Side-chain choices in a minibinder against a quinone dehydrogenase-like protein

The starting design, a 91-residue minibinder, pairs one strand with a target strand and rests a helix against the neighbouring surface. Its target is an amniote ribosyldihydronicotinamide dehydrogenase [quinone]-like protein, possibly a single domain. All structures and binding outcomes here are computed, with no experiment behind them.

Target: IPNGLLVFLLPPGKKVLIVYAHQEPKSFNGSLLKIAVEELSKQGCSVTVSDLYSMQFEPRATRNDIVGHLHNSEAFNYGVETWEAYKRGGLSKDLVEEQKKVQEADLLIFQVIILNRIQL

Starting design: MKLKLVSFKLDDDDDDDEEVFIAAMPPPPSNTFPKDKKVEIIFLDGNGKPVGKITKDGSNYIIEVYSKKALEAIREVSNIIKKLFPVPEYN

Residues belong to the binder unless marked as the target's. Each variant is built on and compared with the parent, the best design so far.

1. Does E19W/P34L undermine what the starting design does well? Result: No, it is predicted to build on it, and becomes the parent. Strand position 19 keeps its backbone hydrogen bond to target I114. In a loop, P34 has no steady contact, whereas L34 lies against target V102, Q99 and Q103. That added nonpolar contact is the likelier benefit.

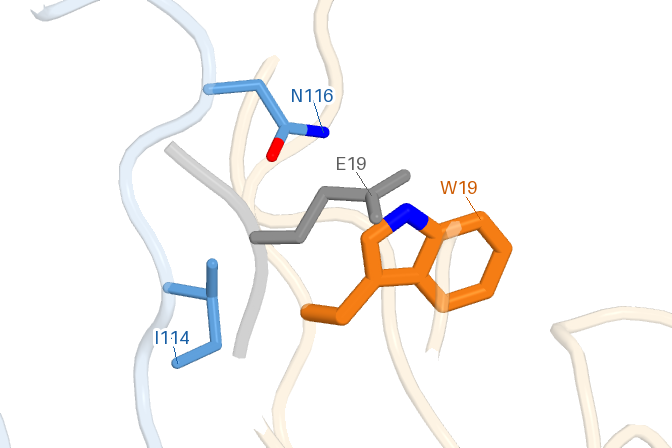
E19W near target I114 and N116, with the old side chain gray, the new one orange and target residues blue. In every panel, a dashed line is a polar contact in that particular model; the discussion ignores those that don't recur across predictions.

2. Does D14L/L44W/G46S/E76F leave the target bound more firmly? Result: Yes, more firmly in the model, making this the parent. On the helix, E76 meets only target A21, while F76 also reaches target L52, P59 and V112, a nonpolar patch suited to an aromatic ring. The other three new residues only graze the target, so F76 plausibly contributes most, though it is not tested alone.

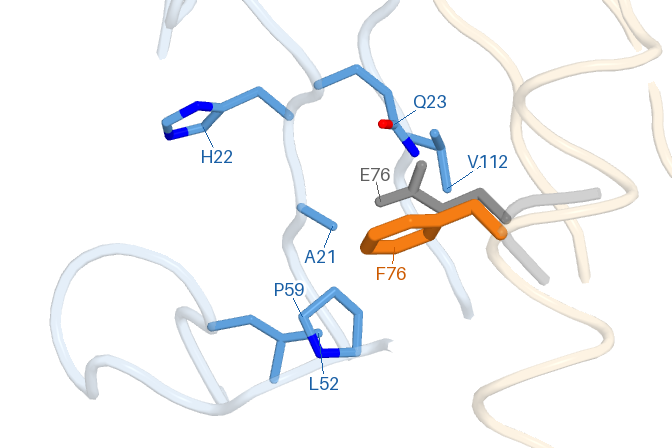
E76F among target A21, L52, P59 and V112.

3. Is K4E predicted to strengthen or weaken binding? Result: Neither; the parent stays. Loop residue K4 has a salt bridge to target E39, a backbone hydrogen bond to target V7 and contact with target L9. E4 gives these up, suggesting they are dispensable.

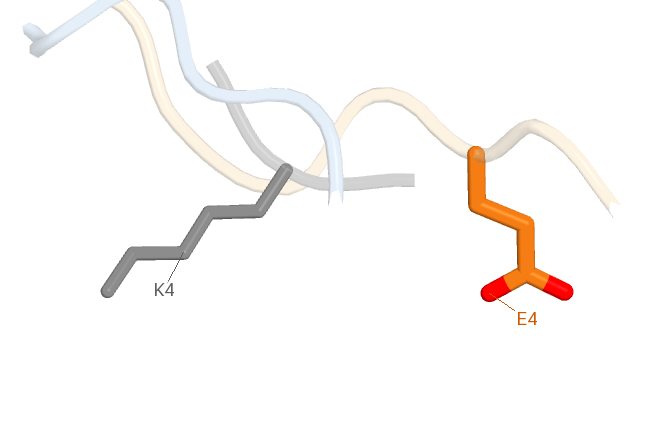
K4E, with the old binder laid onto the new pose and no target residue close enough to draw.

4. What is the verdict on N79S? Result: Neutral, with predicted binding unchanged and the parent kept. N79, on the helix, brushes target P59, while S79 hydrogen-bonds to the backbone of target P59 and A61. The new bonds may merely replace bonds to water.

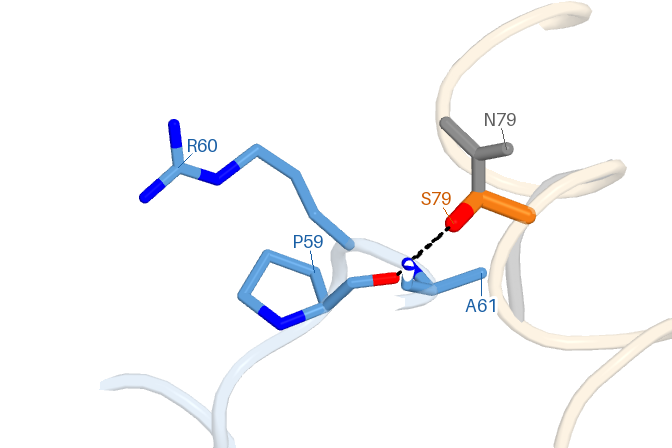
N79S beside target P59, R60 and A61.

5. Does I80R/V87F favour or disfavour binding? Result: The prediction strongly disfavours it, and the parent stays. In the parent, helix residue I80 sits against target P59 and F110, while loop residue V87 skims target G79 and W83. The variant cannot be placed reliably on the target. Forcing a charge into a nonpolar site is a likely cause, though F87 may contribute.

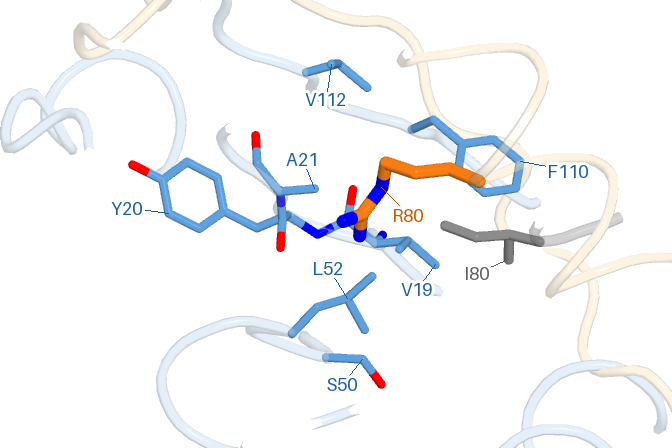
I80R near target A21, L52, F110 and V112, with the variant laid onto the earlier design's pose.

6. Is W19L/V87S predicted to improve on the parent? Result: Yes, and it takes over as parent. L19 keeps the tryptophan's backbone bond to target I114 and contact with target N116, and S87 stays as peripheral as valine. Small shifts elsewhere, such as P88 reaching target V80, do not clearly explain the gain.

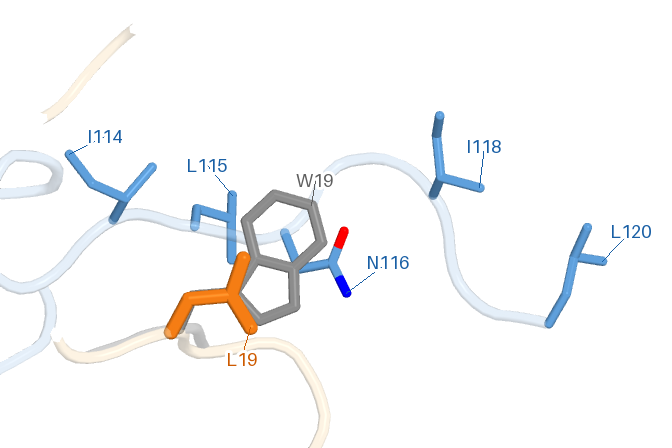
W19L beside target I114, L115 and N116.

7. Does F8Q/D13E undermine the parent's interface? Result: No, it is predicted to keep pace, so the parent remains. On the first strand, F8 touches target L5, V7 and I35, and Q8 retains only I35. Loop residue E13 loses the aspartate's hydrogen bond to target S31. Neither the ring nor that bond appears essential.

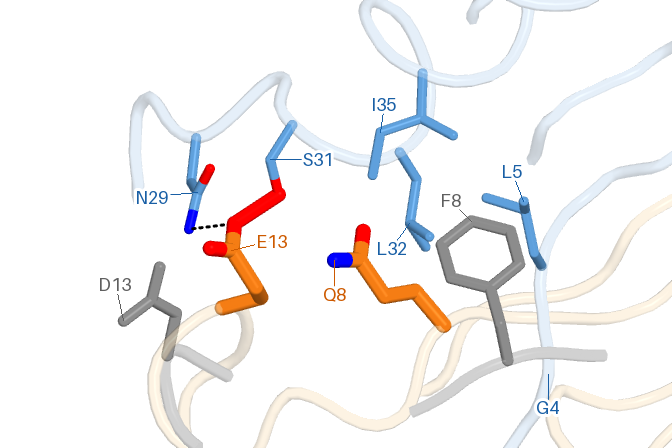
F8Q/D13E near target L5, S31 and I35, with the old binder laid onto the new pose.

8. Is the target held more firmly with K4Q/I22T? Result: No, about as firmly in the model, and the parent stands. Q4 touches target L9 as lysine does. Strand residue I22 meets target L5, F8 and Q111, while T22 meets target L6 and F8. Threonine's similar branched shape may make it an adequate replacement.

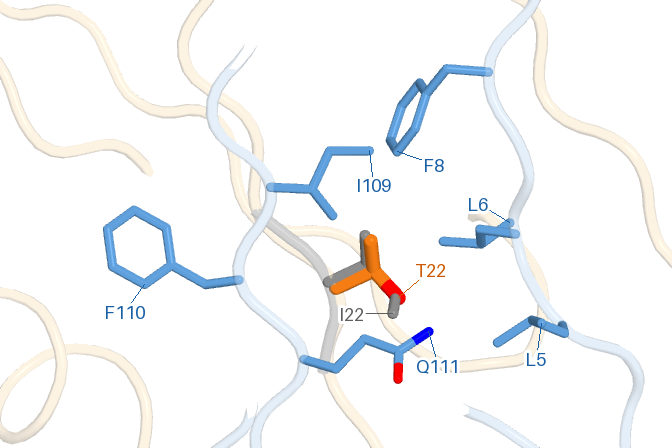
I22T near target L5, L6, F8 and Q111.

9. Is L10V/L14V/A24N/N79F expected to strengthen or weaken binding? Result: To weaken it, so the parent stays. Both leucines touch target L32, and L10 also meets target G4 and L5; the shorter valines make no steady contact. Polar N24 loses the alanine's contact with target F8. F79 gains target R60, apparently too little to offset the lost nonpolar packing.

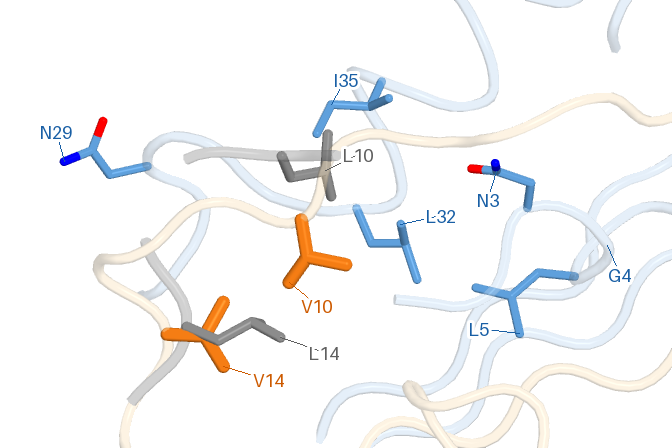
L10V/L14V near target G4, L5 and L32.

10. How does L3K/F8I/A24F/P86R fare? Result: Very unfavourably, with much weaker predicted binding; the parent is kept. The binder shifts on the target. K3 trades target F8 and L107 for L9, I8 moves to target L6 and A36, and F24 still meets target F8. R86 loses the proline's packing against target W83 and Y86. Charges replacing nonpolar contacts may hurt, but no single substitution can be blamed.

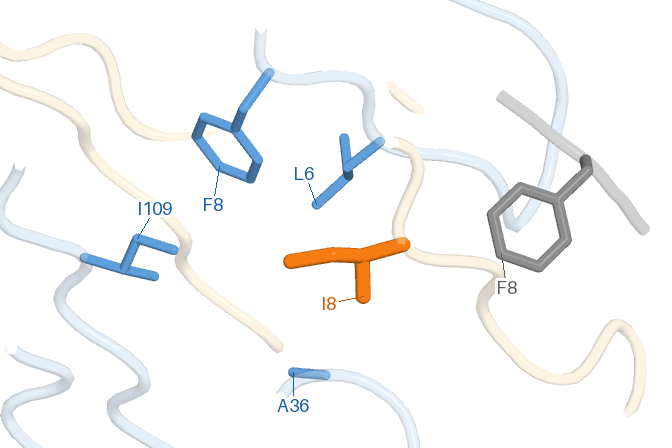
F8I near target L6, F8 and A36, with the old binder laid onto the new pose.

11. Does P27L favour or disfavour binding? Result: It favours it in the prediction and becomes the parent. Just past the paired strand, P27 touches only target D106. L27 spreads across target V102 and A105 through L108, and forms a backbone hydrogen bond with target D106. Leucine supplies both nonpolar reach and the backbone NH that proline lacks, which probably explains the gain.

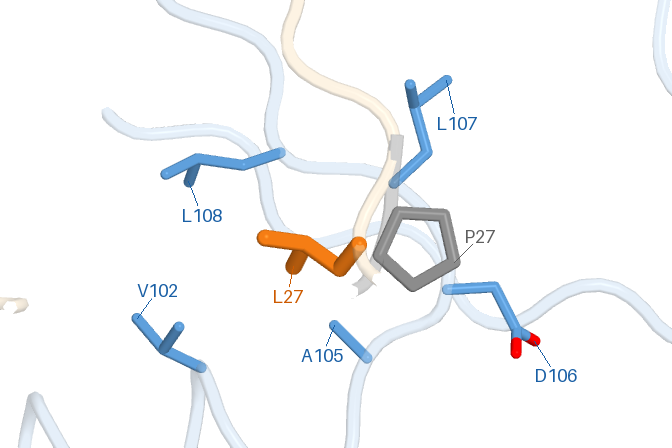
P27L against target V102, A105, D106, L107 and L108.

12. Is L3E/L5P/L10T/F33D a predicted improvement? Result: Yes, and it is the new parent. Loop residue F33 has no steady contact, but D33 hydrogen-bonds to target Y86, whose hydroxyl suits a carboxylate. T10 reaches target L32, which L10 no longer does in the parent. E3 and P5 each keep part of the leucines' packing, and S30 gains a hydrogen bond to target Q103. The credit cannot be divided among the four.

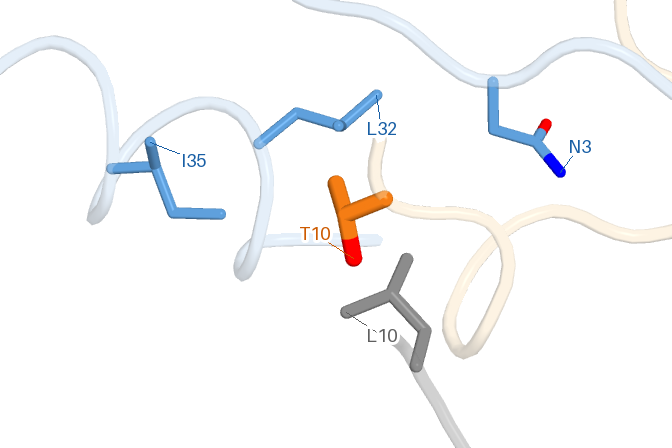
L10T near target N3, L32 and I35, with the old binder laid onto the new pose.

13. Does N31K/N79S undermine what the parent does well? Result: Yes, it is predicted to, and the parent stays. Loop position 31 only grazes target Q103 either way. S79 again bonds to the backbone of target P59 and A61, while D33 loses its packing on target Y86. Since N79S alone is neutral in an earlier parent, suspicion falls on K31, perhaps through disturbing its loop.

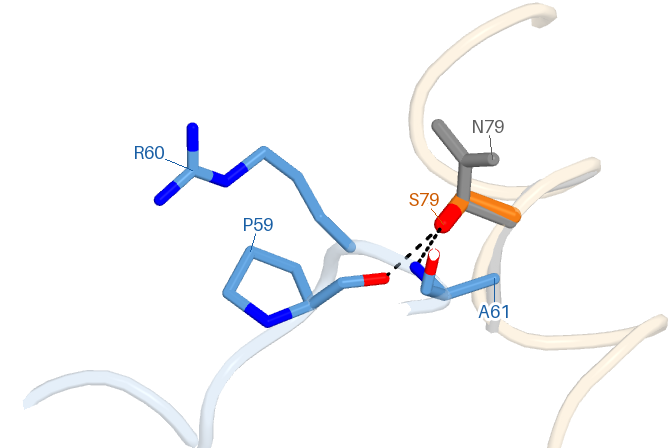
N79S near target P59, R60 and A61.

14. Does M1H/K35A bind the target more firmly? Result: No, about equally in the model, leaving the parent in place. H1 loses the terminal methionine's contacts with target L10 and K14, while loop residue A35 still touches target W83. Neither long side chain seems necessary.

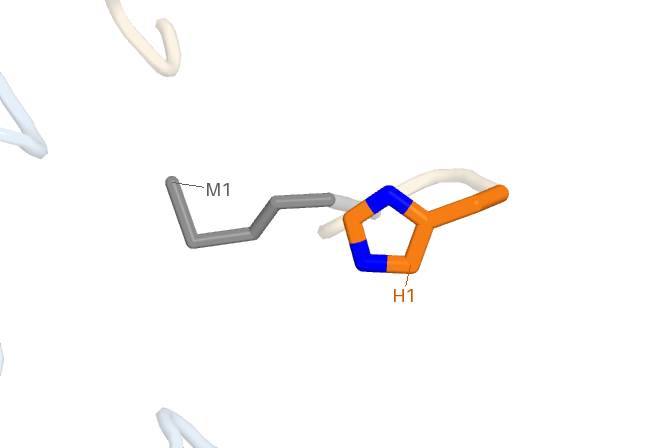
M1H, with the old binder laid onto the new pose and no target residue within drawing range.

15. Is M1Y/S30L/V77T/P86A predicted to strengthen or weaken binding? Result: To weaken it; the parent is retained. Y1 still meets target L10, and T77 still meets target F110, though with a more polar side chain. L30 touches target Q103 without the serine's backbone hydrogen bond, and A86 slips from target W83 and Y86 to T82. Hydrogen bonds from T32 and D33 also vanish, so a loosened loop may be responsible.

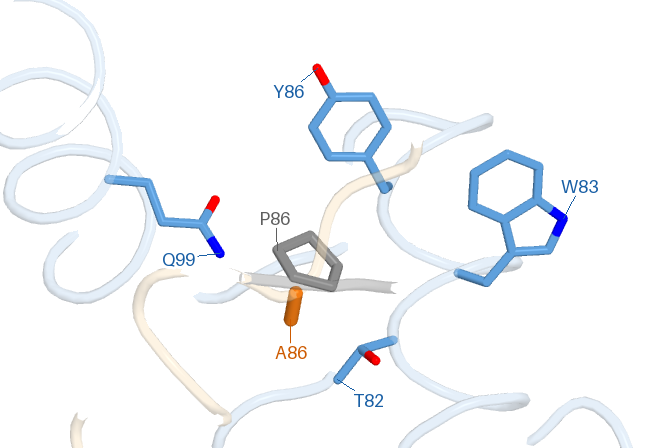
P86A near target T82, W83 and Y86.

16. What is the verdict on L34D? Result: Unfavourable, with weaker predicted binding, so the parent stays. L34 nestles against target Y86, Q99, V102 and Q103, whereas D34 has no steady contact. The backbone hydrogen bonds from positions 30, 32 and 34 to target Q103 all disappear, suggesting that leucine anchors the loop as a short, charged side chain cannot.

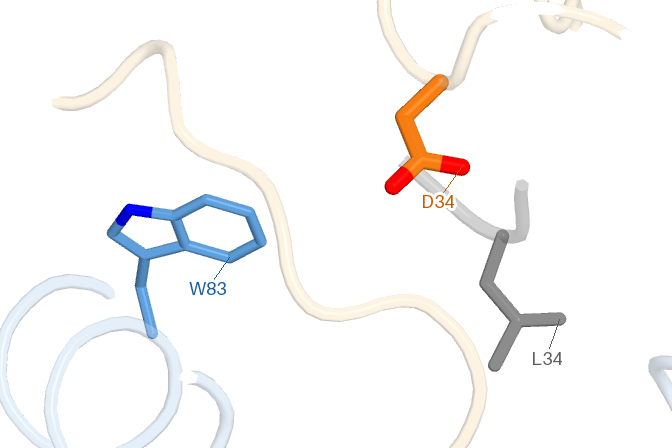
L34D near target W83, with the old binder laid onto the new pose.

The best design is variant 12, which accumulates the substitutions of variants 1, 2, 6, 11 and 12. It has a confidently modelled interface and is predicted to bind far better than the start.

Final design: MKEKPVSFKTDDDLDDDELVFIAAMPLPPSNTDLKDKKVEIIFWDSNGKPVGKITKDGSNYIIEVYSKKALEAIRFVSNIIKKLFPSPEYN

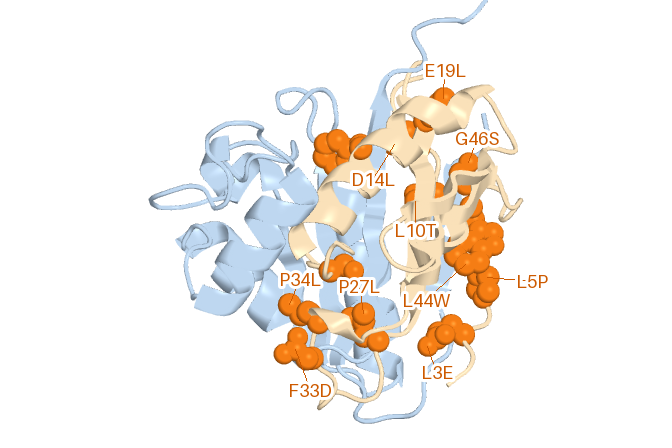
The final complex, with the target pale blue, the binder pale orange and side chains that differ from the start as orange spheres.

The predictions favour a binder that pairs positions 19, 21, 23 and 25 with the target strand from I114 to L108 and adds nonpolar packing alongside. The best-supported choices, each tested alone, are leucines at 27 and 34 around target V102. On the helix, F76, V77, I80 and I81 cover the nonpolar surface around target L52, P59 and F110, while K83 pairs with target D65, a contact never tested. P86 against target W83 and Y86, and D33 bonded to target Y86, also look useful, though the evidence comes from combined substitutions. Positions 1, 4, 22 and 35 tolerate some change, and serine at 79 adds nothing. The predictions argue against aspartate at 34 and, less certainly, against arginine at 80 or 86, shortening both leucines near target L32 to valine, and disturbing the loop that bonds to target Q103.